How do you grip a surface that mixes greasy side chains, charges and exposed backbone? A binder must cover the first while repaying the others for the water they lose. That is the problem posed by this site on Psb28, a photosystem II reaction center protein from Acaryochloris marina.

Our target: MSAAIQFIRGVDEEVIPDVRLTRAKDGSSGRAIFYFENPNLIQEGKLEVMGMYLQDEEGELTTLDVSAKFVNGKPHAIEANYDMKSEEEWDRFMRFMNRYAESHGLGFSKS

Our starting minibinder, 63 residues long: QETLADAIAELFELMLQGDPDEEYTFRNRDGDGWIVEPVSAEDAEDDDADGFLTLRIRKAPRQ

The predicted pose of the binder on its target:
């Protein structure tokens, strides 16, 4: 795989997240909020989530702003926040997102 | 074929010009996918930070 999202390094999360993506109008900063409903990690009972690791050919992007969401004491989702404080960080993140989409076969289908 | 980053950049550019109602869909062979769509300033709840634009990348309904 050329790009993957991992909660445990070396273990690909296969559930495709929802993402809320915010950017300053002048392009100087941004934030991505990832939401994984019933991710494979939770389905397999692995609750040792220390961070989220975005992996591609350029290396790893890391956030430790990761939290599990619980219903009746049972984890059901993971939410992770990834902040970008410069245009360079934004551009790097966009390259990851493109590679992630390609790795999951997500092609443009406007027709 | 347009990439995800191209779609995101295009939508942010359109949002700088106004409130677009366009969206872009990306799908795999299994029919799972993403919709990339603008979030209005009212729904973004960024009134105190008036310099921001928000997109949502959400799961597309299966087709």

Every structure and every effect on binding here is a computational prediction, not a measurement. We compare each mutant with the parent, the best design so far. Mutated residues belong to the binder, and the partners they touch belong to the target.

## Mutant 1

We begin with Q1→S and W34→L. Q1 grazes target G107 and F108; W34, on strand 2, nestles among I16, P17, M97, Y100 and L106. In this model, binding appears slightly better, so this becomes the parent. S1 has no steady partner and L34 keeps only L106. New contacts elsewhere, including binder L55 against target L21, may compensate.

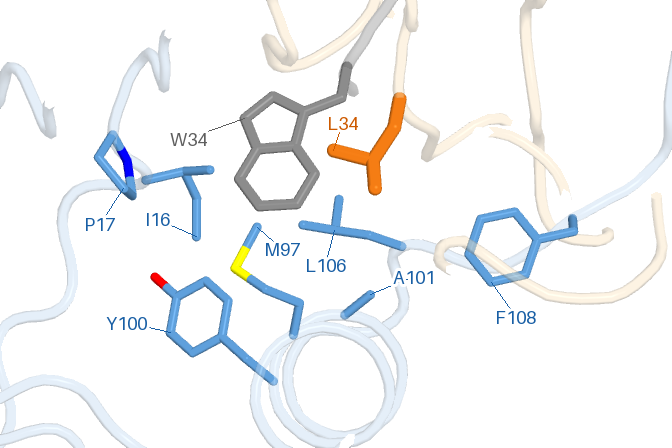
W34→L, old side chain gray and new orange, with target residues including P17, M97 and L106 in blue. Only one of the repeated predictions is pictured each time, with dashes for its possible hydrogen bonds; the description keeps to bonds found in a majority of the models.

## Mutant 2

Now take L16→E and A44→L. Helix residue L16 rests on target K25, while loop residue A44 has no stable contact. The computed verdict is inconsequential, and the parent stays. E16 forms a salt bridge with target R23, perhaps an even trade for the lost packing; L44 remains unengaged.

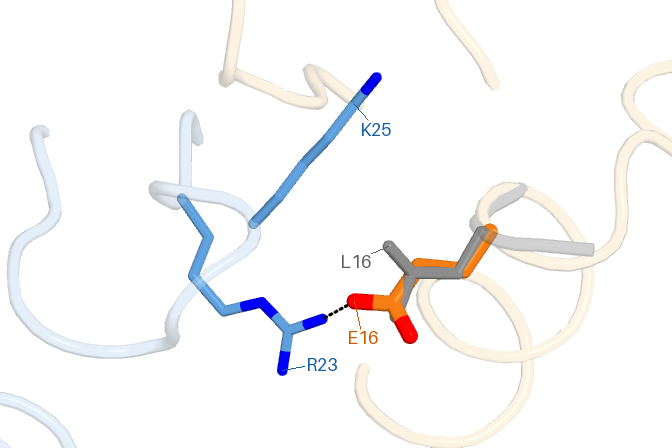
L16→E beside target R23 and K25.

## Mutant 3

A5→Q changes a helix residue touching target M94 and N98; R27→H changes a strand 1 residue backbone-bonded to S109. The pair leaves predicted affinity about level, and we keep the parent. Q5 adds packing on N98 while H27 loses the backbone bond, possibly cancelling out.

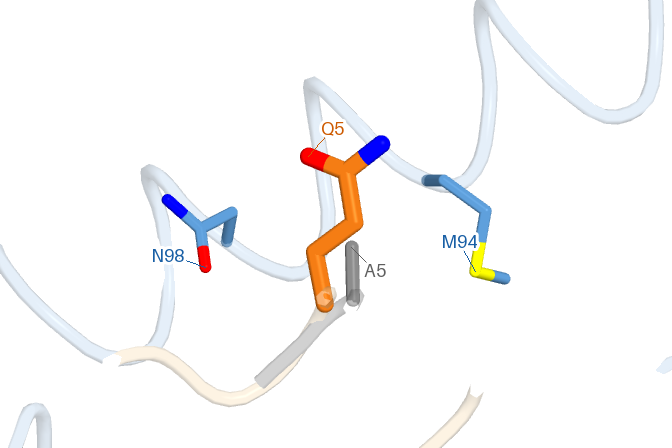
A5→Q beside target M94 and N98.

## Mutant 4

Consider T3→I and F12→G. Loop residue T3 skims target N98 and F108; F12, on the helix, lies against L21, R23 and W90. The modelled effect is detrimental. I3 reaches F108 and S109, but G12 holds nothing, so losing the ring plausibly outweighs that gain.

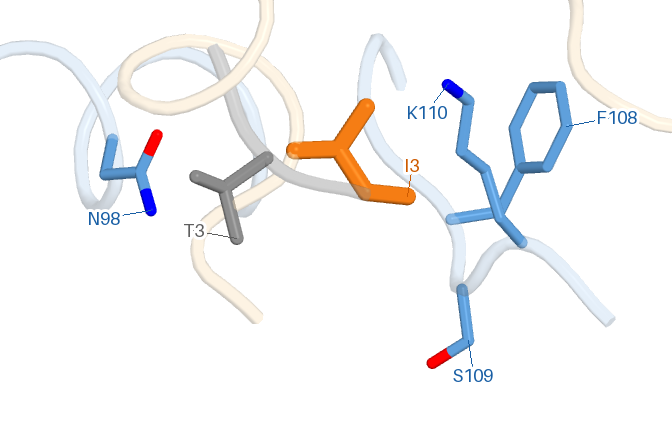
T3→I near target N98, F108 and S109.

## Mutant 5

Here L16→D alters the neighbor of target K25, and L55→K alters a strand 3 residue that packs and backbone-pairs with L21. Predicted binding is far worse. The binder cannot be placed reliably, so we have no contacts to read. Burying a charge beside L21 is one possible cause.

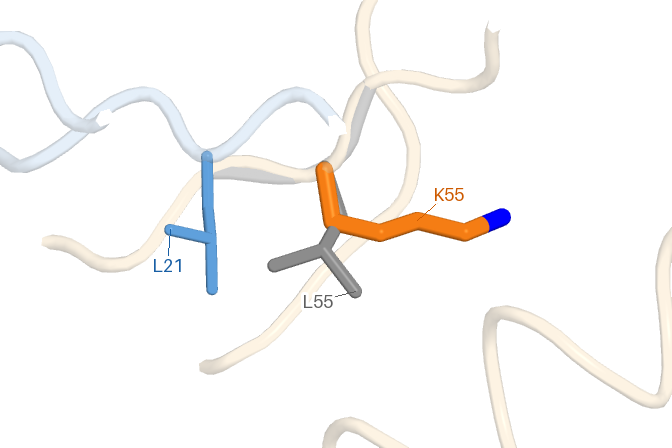
L55→K with target L21.

## Mutant 6

Next come F26→L and K59→W. F26, on strand 1, covers target G107 and F108; K59, on strand 3, touches I16. The computed verdict is detrimental. W59 adds L106, but L26 lets go of G107, and binder R56 loses its salt bridge to target D18. Either mutation could be responsible.

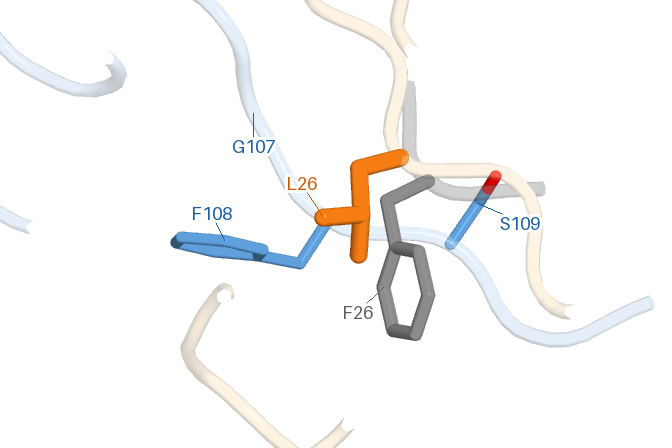
F26→L beside target G107, F108 and S109.

## Mutant 7

With R27→Q and T54→Y, we change residues hydrogen-bonded to target S109 and T22, respectively. The pair compromises predicted affinity. Q27 only brushes S109, and Y54 merely leans on T22, suggesting that bulk does not repay the lost bonds.

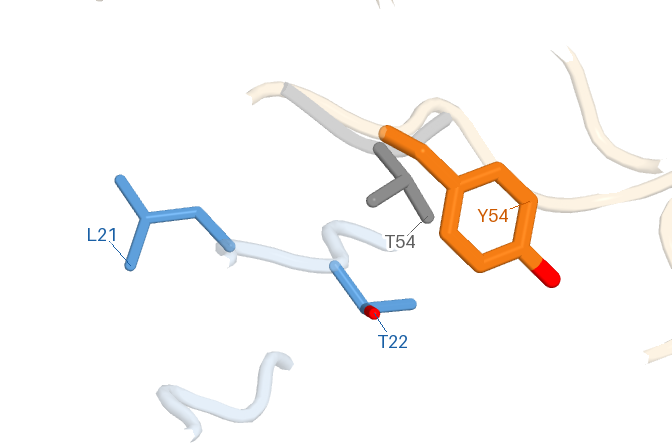
T54→Y beside target L21 and T22.

## Mutant 8

Try T3→N and L53→H. T3 lightly touches target N98 and F108; L53, on strand 3, pairs with the R23 backbone and contacts K25. The modelled effect is neutral, so the parent stands. N3 settles against N98, and H53 keeps both partners. Backbone pairing needs no particular side chain, which may explain the tolerance.

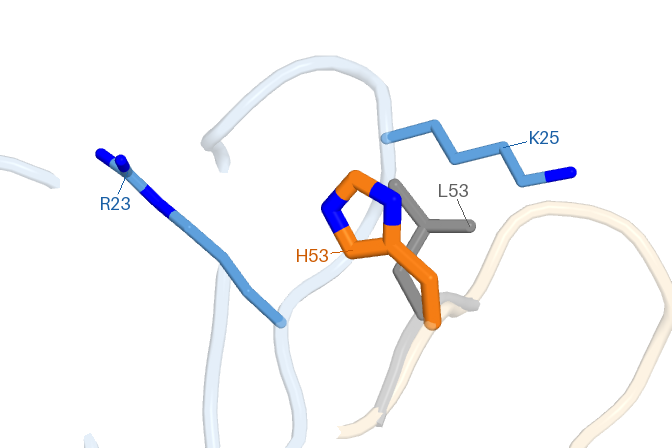
L53→H beside target R23 and K25.

## Mutant 9

Now we have E2→M and L34→W. Loop residue E2 hardly reaches target F108, and L34 touches only L106. In this model, binding appears better, giving us a new parent. M2 lies on F108, while W34 regains I16, P17, M97 and Y100 and hydrogen-bonds to the P17 backbone. Both plausibly bury more nonpolar surface, and we cannot divide the credit.

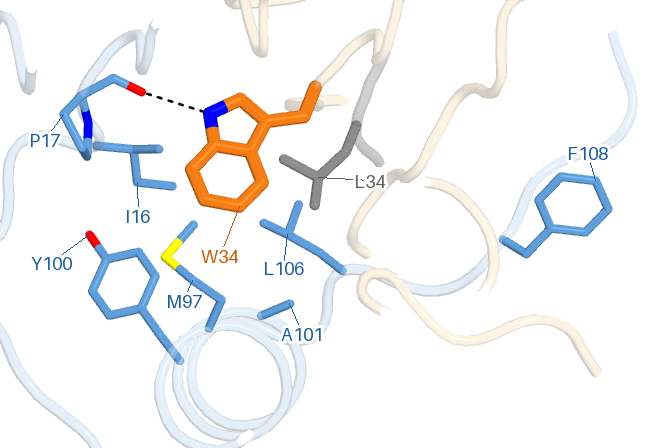
L34→W among target I16, P17, M97, Y100 and L106.

## Mutant 10

Take L16→A with F26→L. L16 meets target K25, and F26 now spans L106, G107 and F108. The computed verdict is unfavorable. A16 loses its partner, L26 retains only G107, and binder M2 and Y24 leave F108. The smaller side chains probably cover too little.

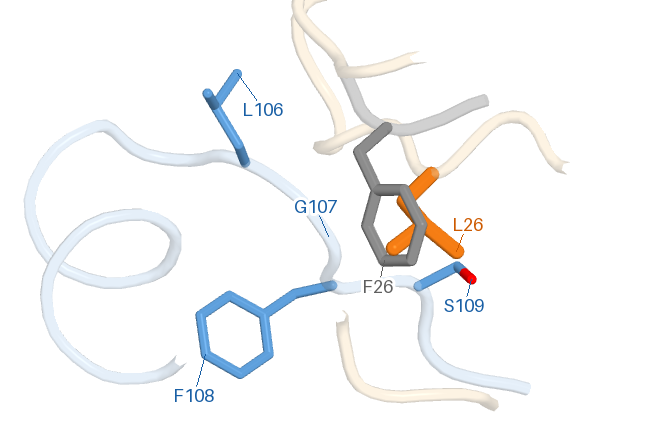
F26→L along target L106 through S109.

## Mutant 11

T25→L changes a strand 1 residue backbone-paired with target S109; G33→E changes a strand 2 residue grazing L106. The pair spares predicted affinity without improving it, so the parent stays. E33 finds no lasting partner. L25 keeps the pairing and extends it to K110, perhaps offsetting lost contacts at binder W34.

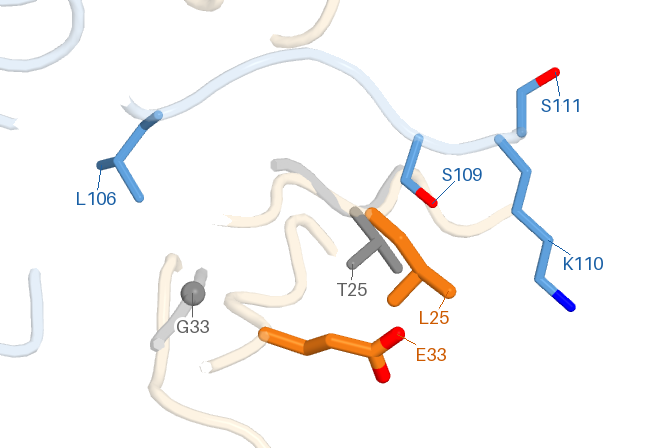
T25→L and G33→E with target L106, S109, K110 and S111.

## Mutant 12

What about F26→R and F52→Y? F26 covers target L106 through F108, and F52, on strand 3, touches T22 and A24. The modelled effect is severely detrimental. Y52 keeps its partners. R26 bonds to the F108 backbone but abandons L106, and binder T25 and R27 lose their backbone pairing. The charge may unsettle strand 1, though it is not tested alone.

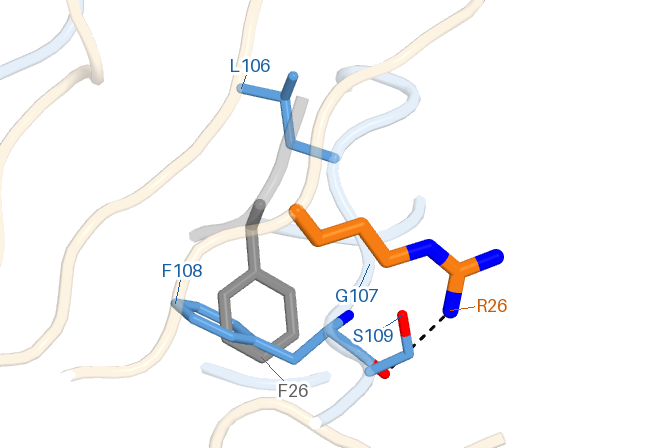
F26→R along target L106 through S109.

## Mutant 13

Now consider F12→M and W34→Y. F12 contacts target L21, R23 and W90; W34 sits among I16, P17, M97, Y100 and L106. Binding appears worse in the model. M12 loses L21, and Y34 touches just L106 and F108. Tyrosine apparently cannot reproduce the indole's reach or its bond to P17.

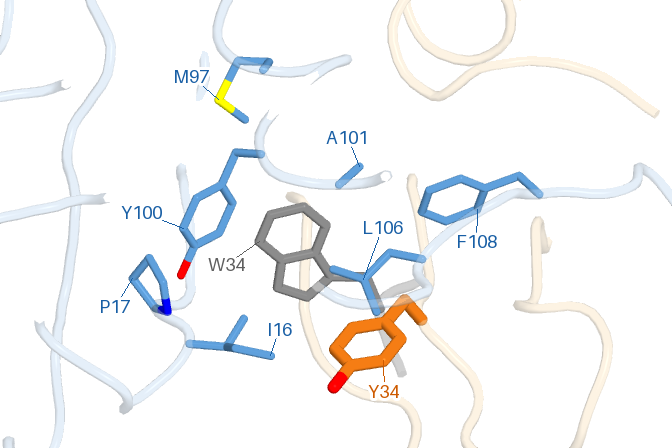
W34→Y among target P17, M97, L106 and F108.

## Mutant 14

T25→P and F26→L alter neighbors that hold target S109 and L106 through F108, respectively. The computed verdict is strongly detrimental. L26 loses G107, and P25 touches S109 through S111 without backbone pairing. Proline has no amide hydrogen to donate, which likely contributes.

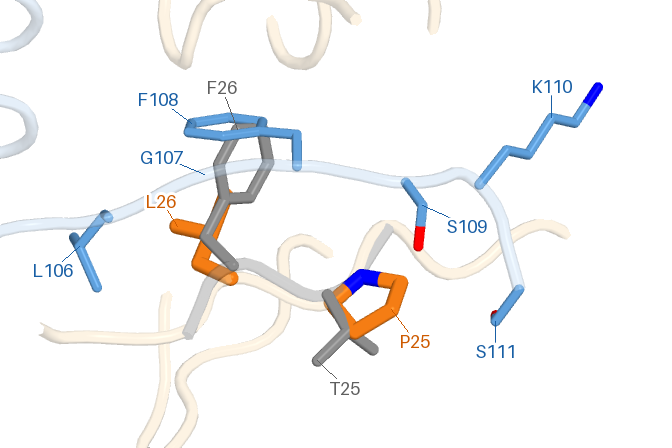
T25→P and F26→L along target L106 through S111.

## Mutant 15

Here T25→K changes the backbone partner of target S109, and W34→Y changes the ring bonded to P17. The pair sharply compromises predicted affinity. K25 disengages, Y34 shifts to A101, L106 and F108, and binder F26 loses L106 and G107. Disturbing both strands together may compound the damage.

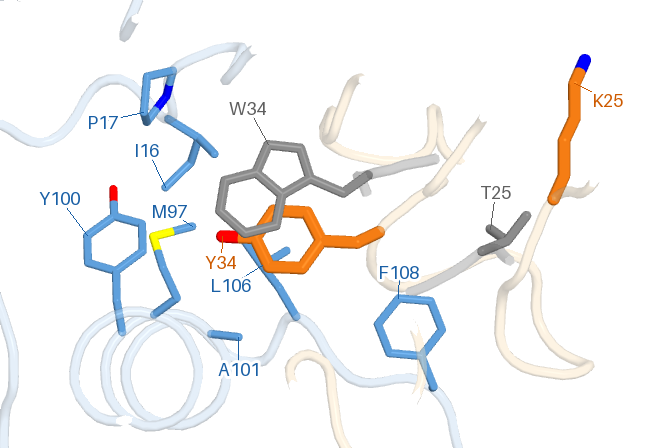
W34→Y and T25→K, with target residues including P17, A101, L106 and F108.

## Mutant 16

On strand 3 we have L53→W and K59→N. L53 engages target R23 and K25; K59 hydrogen-bonds with I16 and D18. The modelled effect is detrimental. Yet both replacements keep those partners, and N59 adds a bond to D18. Binder L16 does leave target K25, but the contacts offer no clear explanation.

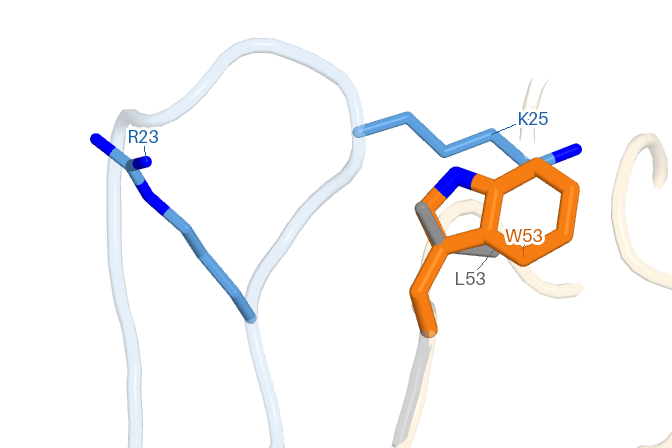
L53→W beside target R23 and K25.

## Mutant 17

On the helix, take A5→N and F12→E. The A5 backbone bonds to target N98, and F12 meets L21, R23 and W90. In this model, binding is probably worse. N5 adds contacts with M94 and N98, while E12 trades its packing for a salt bridge to R23, possibly a poor exchange.

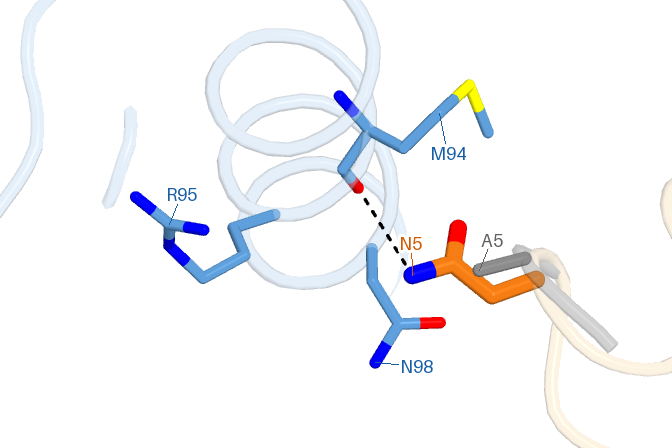
A5→N near target M94, R95 and N98.

## Mutant 18

Next are D32→E and L55→I. D32, on strand 2, brushes target L106, and L55 pairs with the L21 backbone. The computed verdict is beneficial, and this becomes the parent. E32 only grazes I16 and L106, I55 keeps the pairing, and binder N28 gains L106 and a bond to the H104 backbone. Isoleucine's preference for strands may help, but neither mutation is isolated.

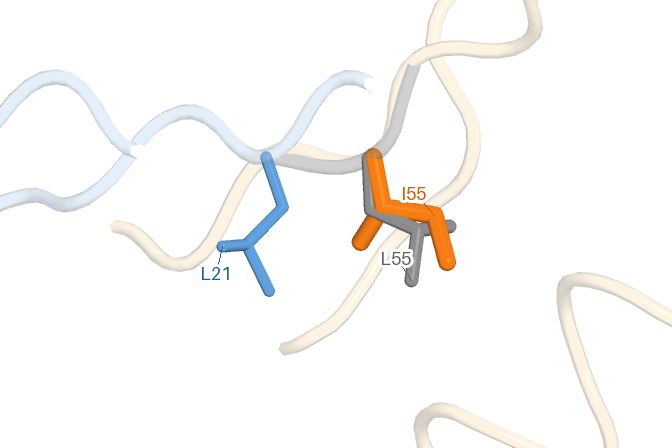
L55→I beside target L21.

## Mutant 19

L16→A and F26→L recur in this parent, where L16 touches target K25 and F26 covers L106 through F108. The pair greatly compromises predicted affinity. A16 disengages, L26 keeps only F108, and binder T25 loses its pairing with S109. The ring may help hold strand 1 in place.

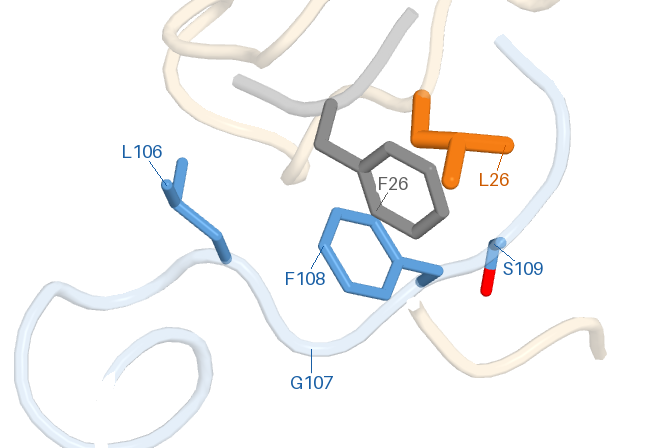
F26→L beside target L106, G107, F108 and S109.

## What the target asks for

The best design carries Q1→S, E2→M, D32→E and L55→I, with W34 restored. It has a confidently modelled interface and is predicted to bind far better than the start.

Its sequence: SMTLADAIAELFELMLQGDPDEEYTFRNRDGEGWIVEPVSAEDAEDDDADGFLTIRIRKAPRQ

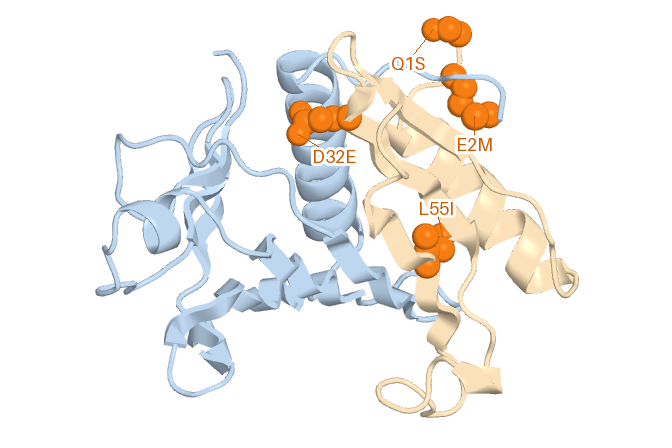
The final complex, target pale blue and binder pale orange, with side chains that differ from the start as orange spheres.

So what do the predictions favor? Since mutations come in pairs, each assignment is an inference. First, they favor backbone pairing: binder positions 25 and 27 with target S109 and G107, and positions 53, 55 and 57 with R23, L21 and V19. Threonine or leucine suits 25, leucine or histidine suits 53, and a branched nonpolar residue suits 55.

Second, they favor aromatic cover: binder F12 over target L21, R23 and W90, F26 along L106 through F108, and W34 between P17 and the helix bearing M97 and Y100, although leucine is tolerated at 34 in one background. Binder L4 and I8, never varied, add nonpolar packing on that helix, and M2 rests on target F108.

The predictions disfavor mutants that replace F12 or F26, or that put tyrosine at 34, proline or lysine at 25, or lysine at 55. Extra contacts elsewhere seldom make up for losing aromatic packing or the backbone bonds beside it.